Substitutions in a minibinder against a Sphingomonas DUF2188 protein

The starting design was an 81-residue helical minibinder that lay against the strands and adjoining loops of a DUF2188 domain-containing protein from Sphingomonas. All structures and binding outcomes described here were computed, and none was measured.

Target sequence: MADYKLYCLDRNGRIARRHDIVAEDDAAAVAIGRKIDPAVSCELWSGSRKVALLPAGGEPVLVNPPQPKSA

Starting design: SPDAEELFFKTIDFLADNGVAPKTIKKLKKMFRKAMKSKRARRKLKRELRRLARALEGDPNYDDMKLAIEDALEAVDALDQ

Here is the predicted structure of the unmutated complex.
């Protein structure tokens, strides 16, 4: 389990609300986050890492999608 | 780290929106720019953020502002990487 935070934004892109999320991984955290306030654009973070954008009424967009090692 | 920088400024802007004095906000932003260049400046900024958290006790928005300060501290800690 890992700790995530969801920043739900106002129309100026400033943080209006913060939610704590506990999830197994990024995909699980996105699934939880998209349900919290789907009418509002939000950003999902793990510590200082931006994980995903959750646009209002849209599909999540991974900011830096997980990638396998080059080898 | 671009993400650490973004996180810091977003959380500091949240503090500004919740009533932290503009002079304090300006000071914190200036200290962060130094903290990106210097480990000593990072320690000073973390100390100042913790003092701000203590100074906000009793504020009606304390819980949210404390969490924002903790997120700002995480951003500063990420500069050590």
């Amino acid at each position: 389990m890992a700790d995530y935070k969801l920043y739900c934004l106002d129309r100026n892109g400033r943080i209006a609300r913060r939610h704590d999320i506990v999830a197994e991984d990024d995909a699980a955290a996105v699934a939880i986050g998209r349900k919290i306030d789907p009418a509002v654009s939000c950003e999902l973070w793990s510590g200082s890492r931006k994980v995903a954008l959750l646009p209002a009424g849209g599909e999540p967009v991974l900011v830096n999608p997980p990638q396998p090692k080059s080898a | 780290s671009p993400d650490a920088e973004e996180l810091f400024f977003k959380t500091i802007d949240f503090l500004a929106d919740n009533g932290v004095a503009p002079k304090t906000i300006k000071k914190l932003k200036k200290m962060f720019r130094k903290a990106m260049k210097s480990k000593r400046a990072r320690r000073k900024l973390k100390r100042e953020l913790r003092r701000l958290a203590r100074a906000l006790e009793g504020d009606p928005n304390y819980d949210d502002m404390k969490l924002a300060i903790e997120d700002a501290l995480e951003a500063v800690d990420a500069l050590d990487q």

On binder helix 1, L7 rested on target Y7, W45 and S48, and F14 on target I15. Binder E6, K10 and D17 formed salt bridges with target K50, E43 and R14, respectively. On helix 4, D71 paired with target K5 and R18 and hydrogen-bonded to target Y7, while binder E74 also paired with K5. This design was the first reference, the best design so far against which each step was compared.

1. Substituting L to G at position 67 was predicted to be strongly beneficial, and the variant became the reference. This helix 4 leucine had leaned on target R18, which glycine only grazed, and binder D3 gained a hydrogen bond to target N64. Removing the side chain may have relieved crowding at R18.

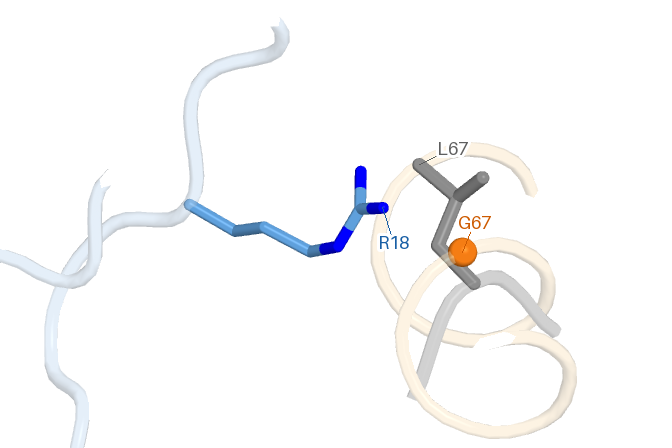
L to G at position 67 beside target R18, with the old side chain gray, the new one orange and target residues blue. In every panel, a dashed line is a polar contact in that particular model; the text counts only contacts that most of the models share.

2. With D to L at position 71, the design was expected to be a much weaker binder, and the reference was kept. No reliable bound arrangement emerged. Leucine can form neither the salt bridges to target K5 and R18 nor the hydrogen bond to Y7, which probably explained the loss.

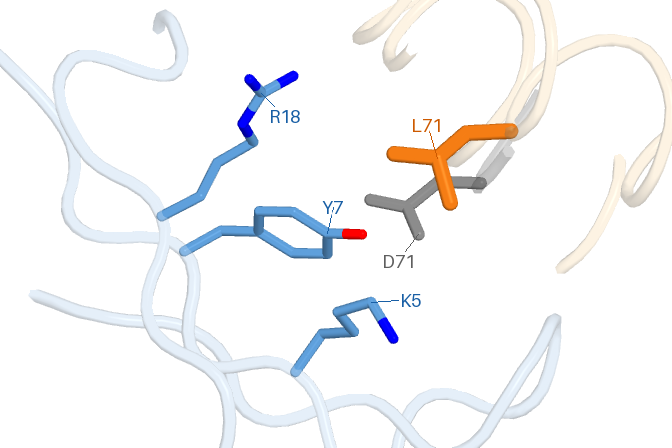
D to L at position 71, with target K5, Y7 and R18.

3. D to N at position 13 was predicted to be deleterious and was dropped. On helix 1, asparagine lay more closely against target R14 than aspartate had, but binder D3 lost its contact with target W45. A negative charge near R14 may have mattered more than close packing.

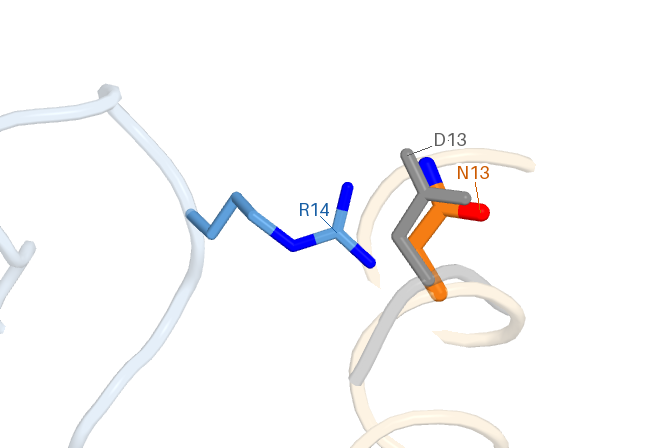
D to N at position 13, with target R14.

4. Changing K to L at position 10 was expected to give a weaker binder, so lysine stayed. Leucine settled against target Y7, I15 and W45, but the salt bridge to target E43 disappeared and binder L7 came away from Y7. The new nonpolar contacts apparently did not repay these losses.

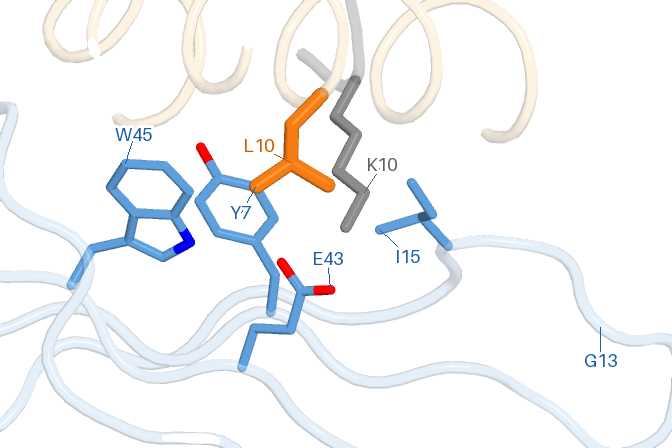
K to L at position 10, with target Y7, G13, I15, E43 and W45.

5. E to R at position 6 was predicted to be strongly deleterious and was not kept. Glutamate had covered target W45 and paired with target K50, despite the like charge of target E43 nearby. Arginine only brushed W45 and could not pair with K50, suggesting that those contacts outweighed any repulsion from E43.

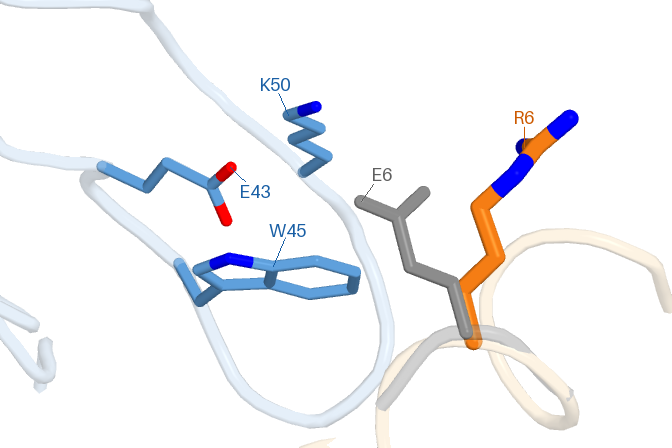
E to R at position 6, with target E43, W45 and K50.

6. P to N at position 2 yielded a design expected to be a stronger binder, which became the reference. Neither residue, at the start of helix 1, made a lasting contact with the target, so the contacts did not explain the gain.

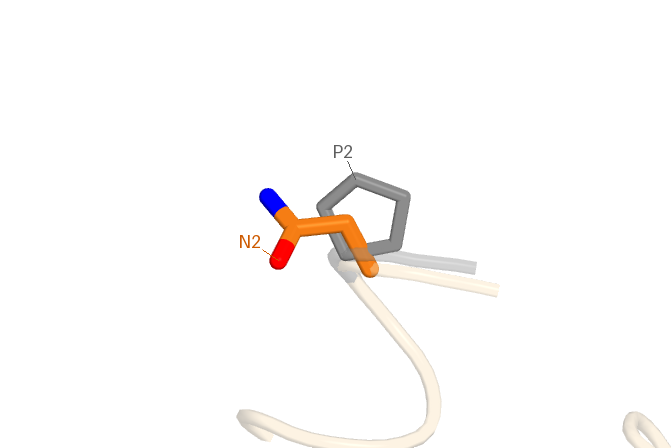
P to N at position 2, with no target residue near enough to draw.

7. P to E at position 60 was predicted to be neutral, and the reference kept proline. This loop position had no stable contact with the target before or after the substitution.

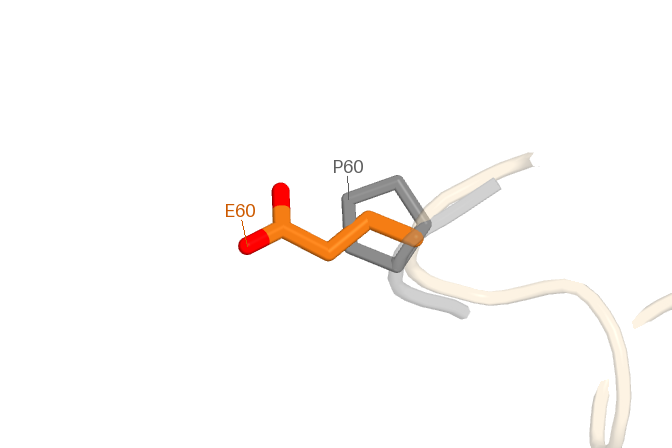
P to E at position 60, with no target residue near enough to draw.

8. For D to G at position 71, the predicted effect was strongly deleterious, and aspartate was retained. Glycine lost the salt bridges to target K5 and R18 and scarcely reached target Y7, although binder D64 newly rested on R18. Together with step 2, this pointed to a need for the carboxylate.

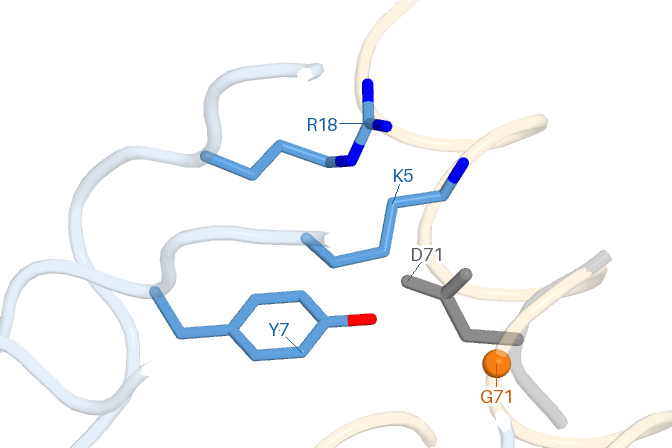
D to G at position 71, with target K5, Y7 and R18.

9. The variant with L to F at position 7 was expected to be a much weaker binder and was discarded. Phenylalanine kept the contacts with target Y7, W45 and S48 and added G47. However, binder D3 lost target W45, and binder D13 lost the packing and salt bridge it made with target R14 in this reference. The larger ring may have shifted helix 1.

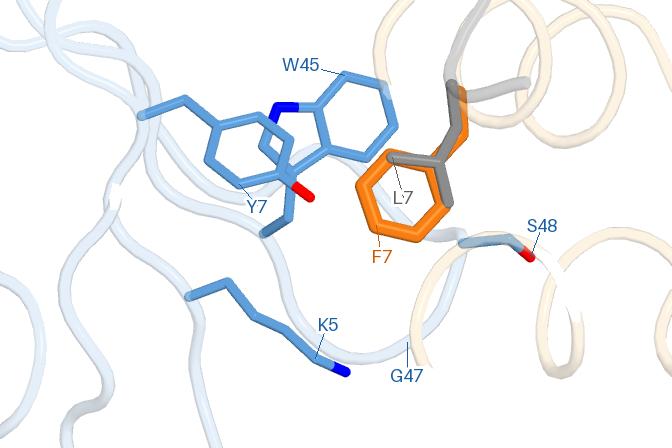
L to F at position 7, with target K5, Y7, W45, G47 and S48.

10. E to Y at position 6 was predicted to be highly deleterious, leaving the reference unchanged. Tyrosine lay against target E43, W45 and K50 and hydrogen-bonded to E43. The salt bridge to K50 was gone, as was that between binder K10 and E43, and the broader packing seemed a poor substitute for them.

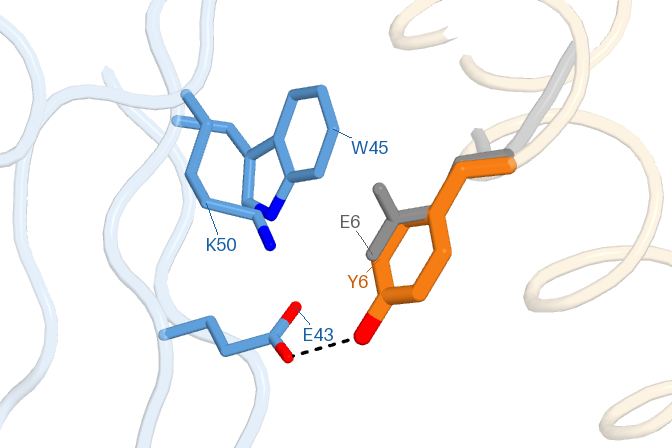
E to Y at position 6, with target E43, W45 and K50.

11. This step combined K to R at position 10, T to H at position 11 and D to E at position 64; the result was expected to be a much weaker binder and was set aside. Arginine kept the salt bridge to target E43 and hydrogen-bonded to the backbone of target G13, but sat near the like charge of K50. Histidine hydrogen-bonded to target Y7 and R18, whereas threonine had only skimmed Y7 and I15. The salt bridge from position 64 moved from target R17 to R18, and binder D71 stopped packing against target K5. These contacts did not clearly explain so large a loss.

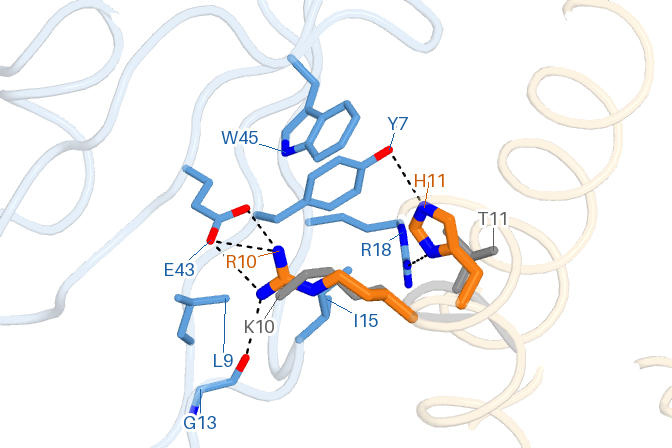
K to R at position 10 and T to H at position 11, with target Y7, L9, G13, I15, R18, E43 and W45.

12. Together, K to R at position 10, D to E at position 64 and A to L at position 75 were predicted to be beneficial, and all three entered the reference. Arginine still paired with target E43 and also lay on I15. Glutamate replaced the salt bridge to target R17 with a hydrogen bond to the R18 backbone. Leucine reached from helix 4 to target S48, which alanine had not engaged. Binder L7 meanwhile left S48, binder E6 left target W45, and binder D3 lost its hydrogen bond to the target K50 backbone. The contrast with step 11 suggested that histidine 11 was harmful, leucine 75 helpful, or both, but neither was isolated.

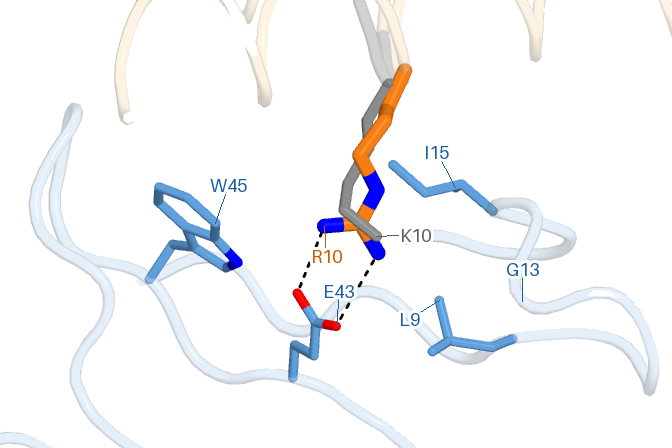
K to R at position 10, with target L9, G13, I15, E43 and W45.

13. A to Y at position 68 was expected to leave binding about the same and was not adopted. On helix 4, alanine had hardly reached target R18, whereas tyrosine covered target Y7, I15 and R18 and hydrogen-bonded to the backbone of R17 and R18. Binder F14 lost I15 and binder E64 lost its hydrogen bond to R18, so gains and losses may have cancelled.

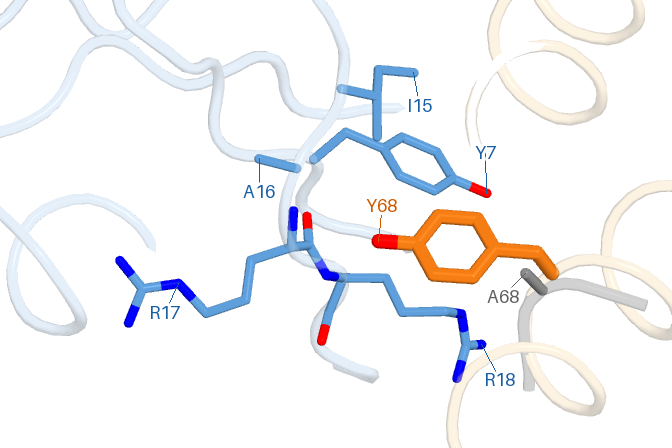
A to Y at position 68, with target Y7, I15, A16, R17 and R18.

14. The combination of T to W at position 11, D to Y at position 13 and A to Q at position 68 was predicted to be strongly deleterious and was rejected. The original residues had lightly touched target I15, R14 and R18, respectively, and the variant could not be placed reliably on the target. Added bulk was a plausible cause, though no single substitution could be blamed.

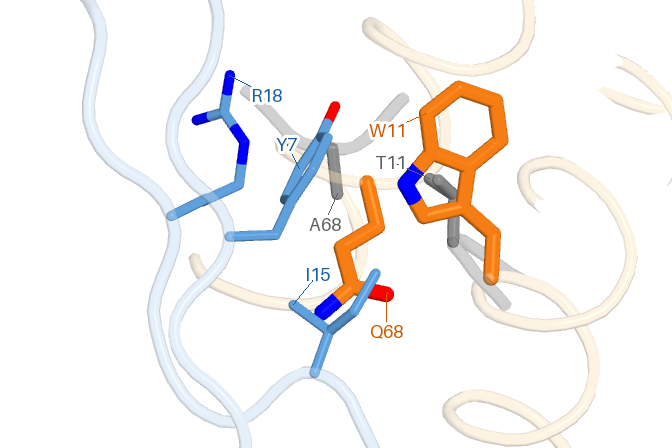
T to W at position 11 and A to Q at position 68, with target Y7, I15 and R18.

15. A design carrying D to F at position 13, A to E at position 68 and D to Y at position 71 was expected to be a far weaker binder, and the reference stood. Its position on the target was uncertain. Loss of the aspartate that engaged target K5, Y7 and R18 could have sufficed, as in steps 2 and 8, but the other substitutions may have contributed.

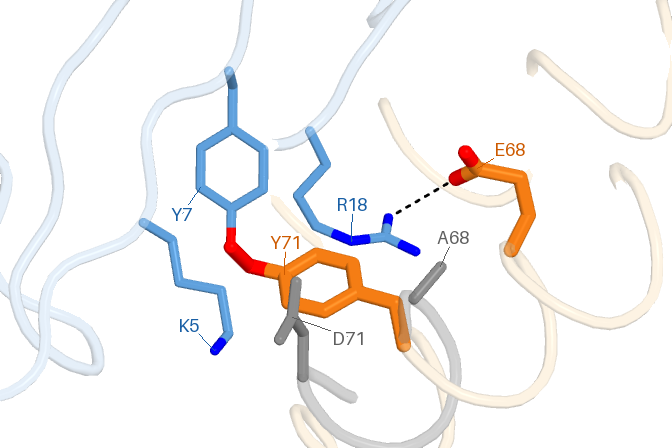
D to Y at position 71 and A to E at position 68, with target K5, Y7 and R18.

16. D to F at position 3, G to F at position 67 and D to A at position 71 were jointly predicted to be highly deleterious, and none was kept. No dependable complex was obtained. The set replaced the aspartate on target W45, restored bulk beside target R18 and removed the carboxylate at binder position 71, and these effects could not be separated.

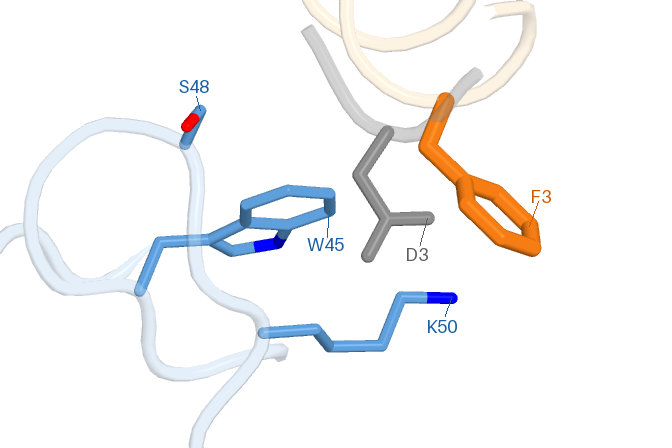
D to F at position 3, with the variant laid onto the earlier design's pose beside target W45, S48 and K50.

17. With F to W at position 14, a weaker binder was expected, so phenylalanine remained. Tryptophan preserved the packing against target I15 and A16 and added a hydrogen bond to the A16 backbone, but binder E64 lost its bond to the target R18 backbone. The larger ring may have disturbed the fit along this strand.

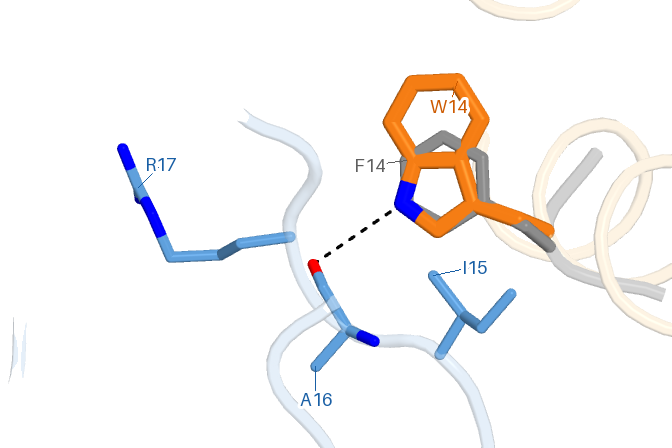
F to W at position 14, with target I15, A16 and R17.

18. E to M at position 6 was predicted to be deleterious and was not carried forward. Methionine made no persistent target contact. Like arginine and tyrosine, it removed the repulsion from target E43 but gave up the salt bridge to target K50, which appeared to be worth more.

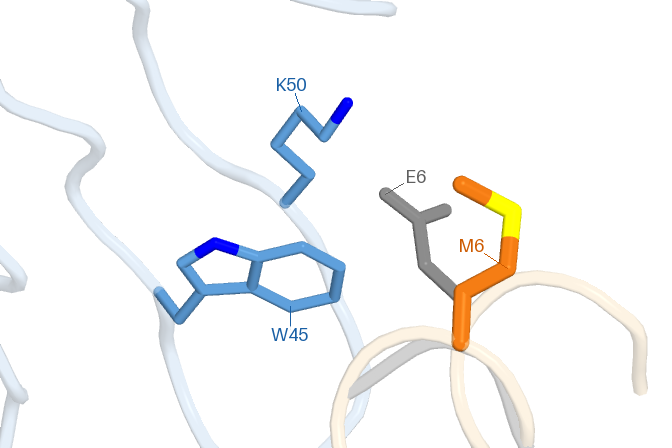
E to M at position 6, with target W45 and K50.

The best design overall was the reference established in step 12: SNDAEELFFRTIDFLADNGVAPKTIKKLKKMFRKAMKSKRARRKLKRELRRLARALEGDPNYDEMKGAIEDALELVDALDQ

It carried P to N at position 2, K to R at position 10, D to E at position 64, L to G at position 67 and A to L at position 75. Its interface was modelled with confidence, and it was expected to be a much stronger binder than the starting design.

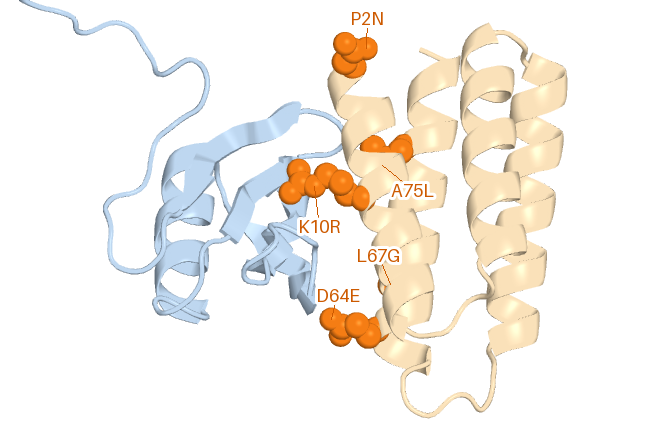
The final complex, with the target pale blue, the binder pale orange and the side chains that differ from the start as orange spheres.

Against this target, the predictions favored matched charges around a modest nonpolar patch. The clearest preferences were for aspartate at binder position 71, facing target K5, Y7 and R18, and glutamate at position 6, facing target K50. They also favored a positive side chain at position 10 for target E43 and aspartate over asparagine at 13 near target R14. Leucine at 7, on target Y7 and W45, and phenylalanine at 14, on target I15 and A16, fared better than larger replacements. Glycine was preferred to leucine at 67, and asparagine to proline at 2, the latter for no evident reason. Binder R10, E64 and L75 were supported only as a group, and the salt bridges from binder D17 and E74 went untested. The predictions argued against removing the charges at 6, 10 and 71 or adding large aromatic residues to the interface, even where they made new contacts.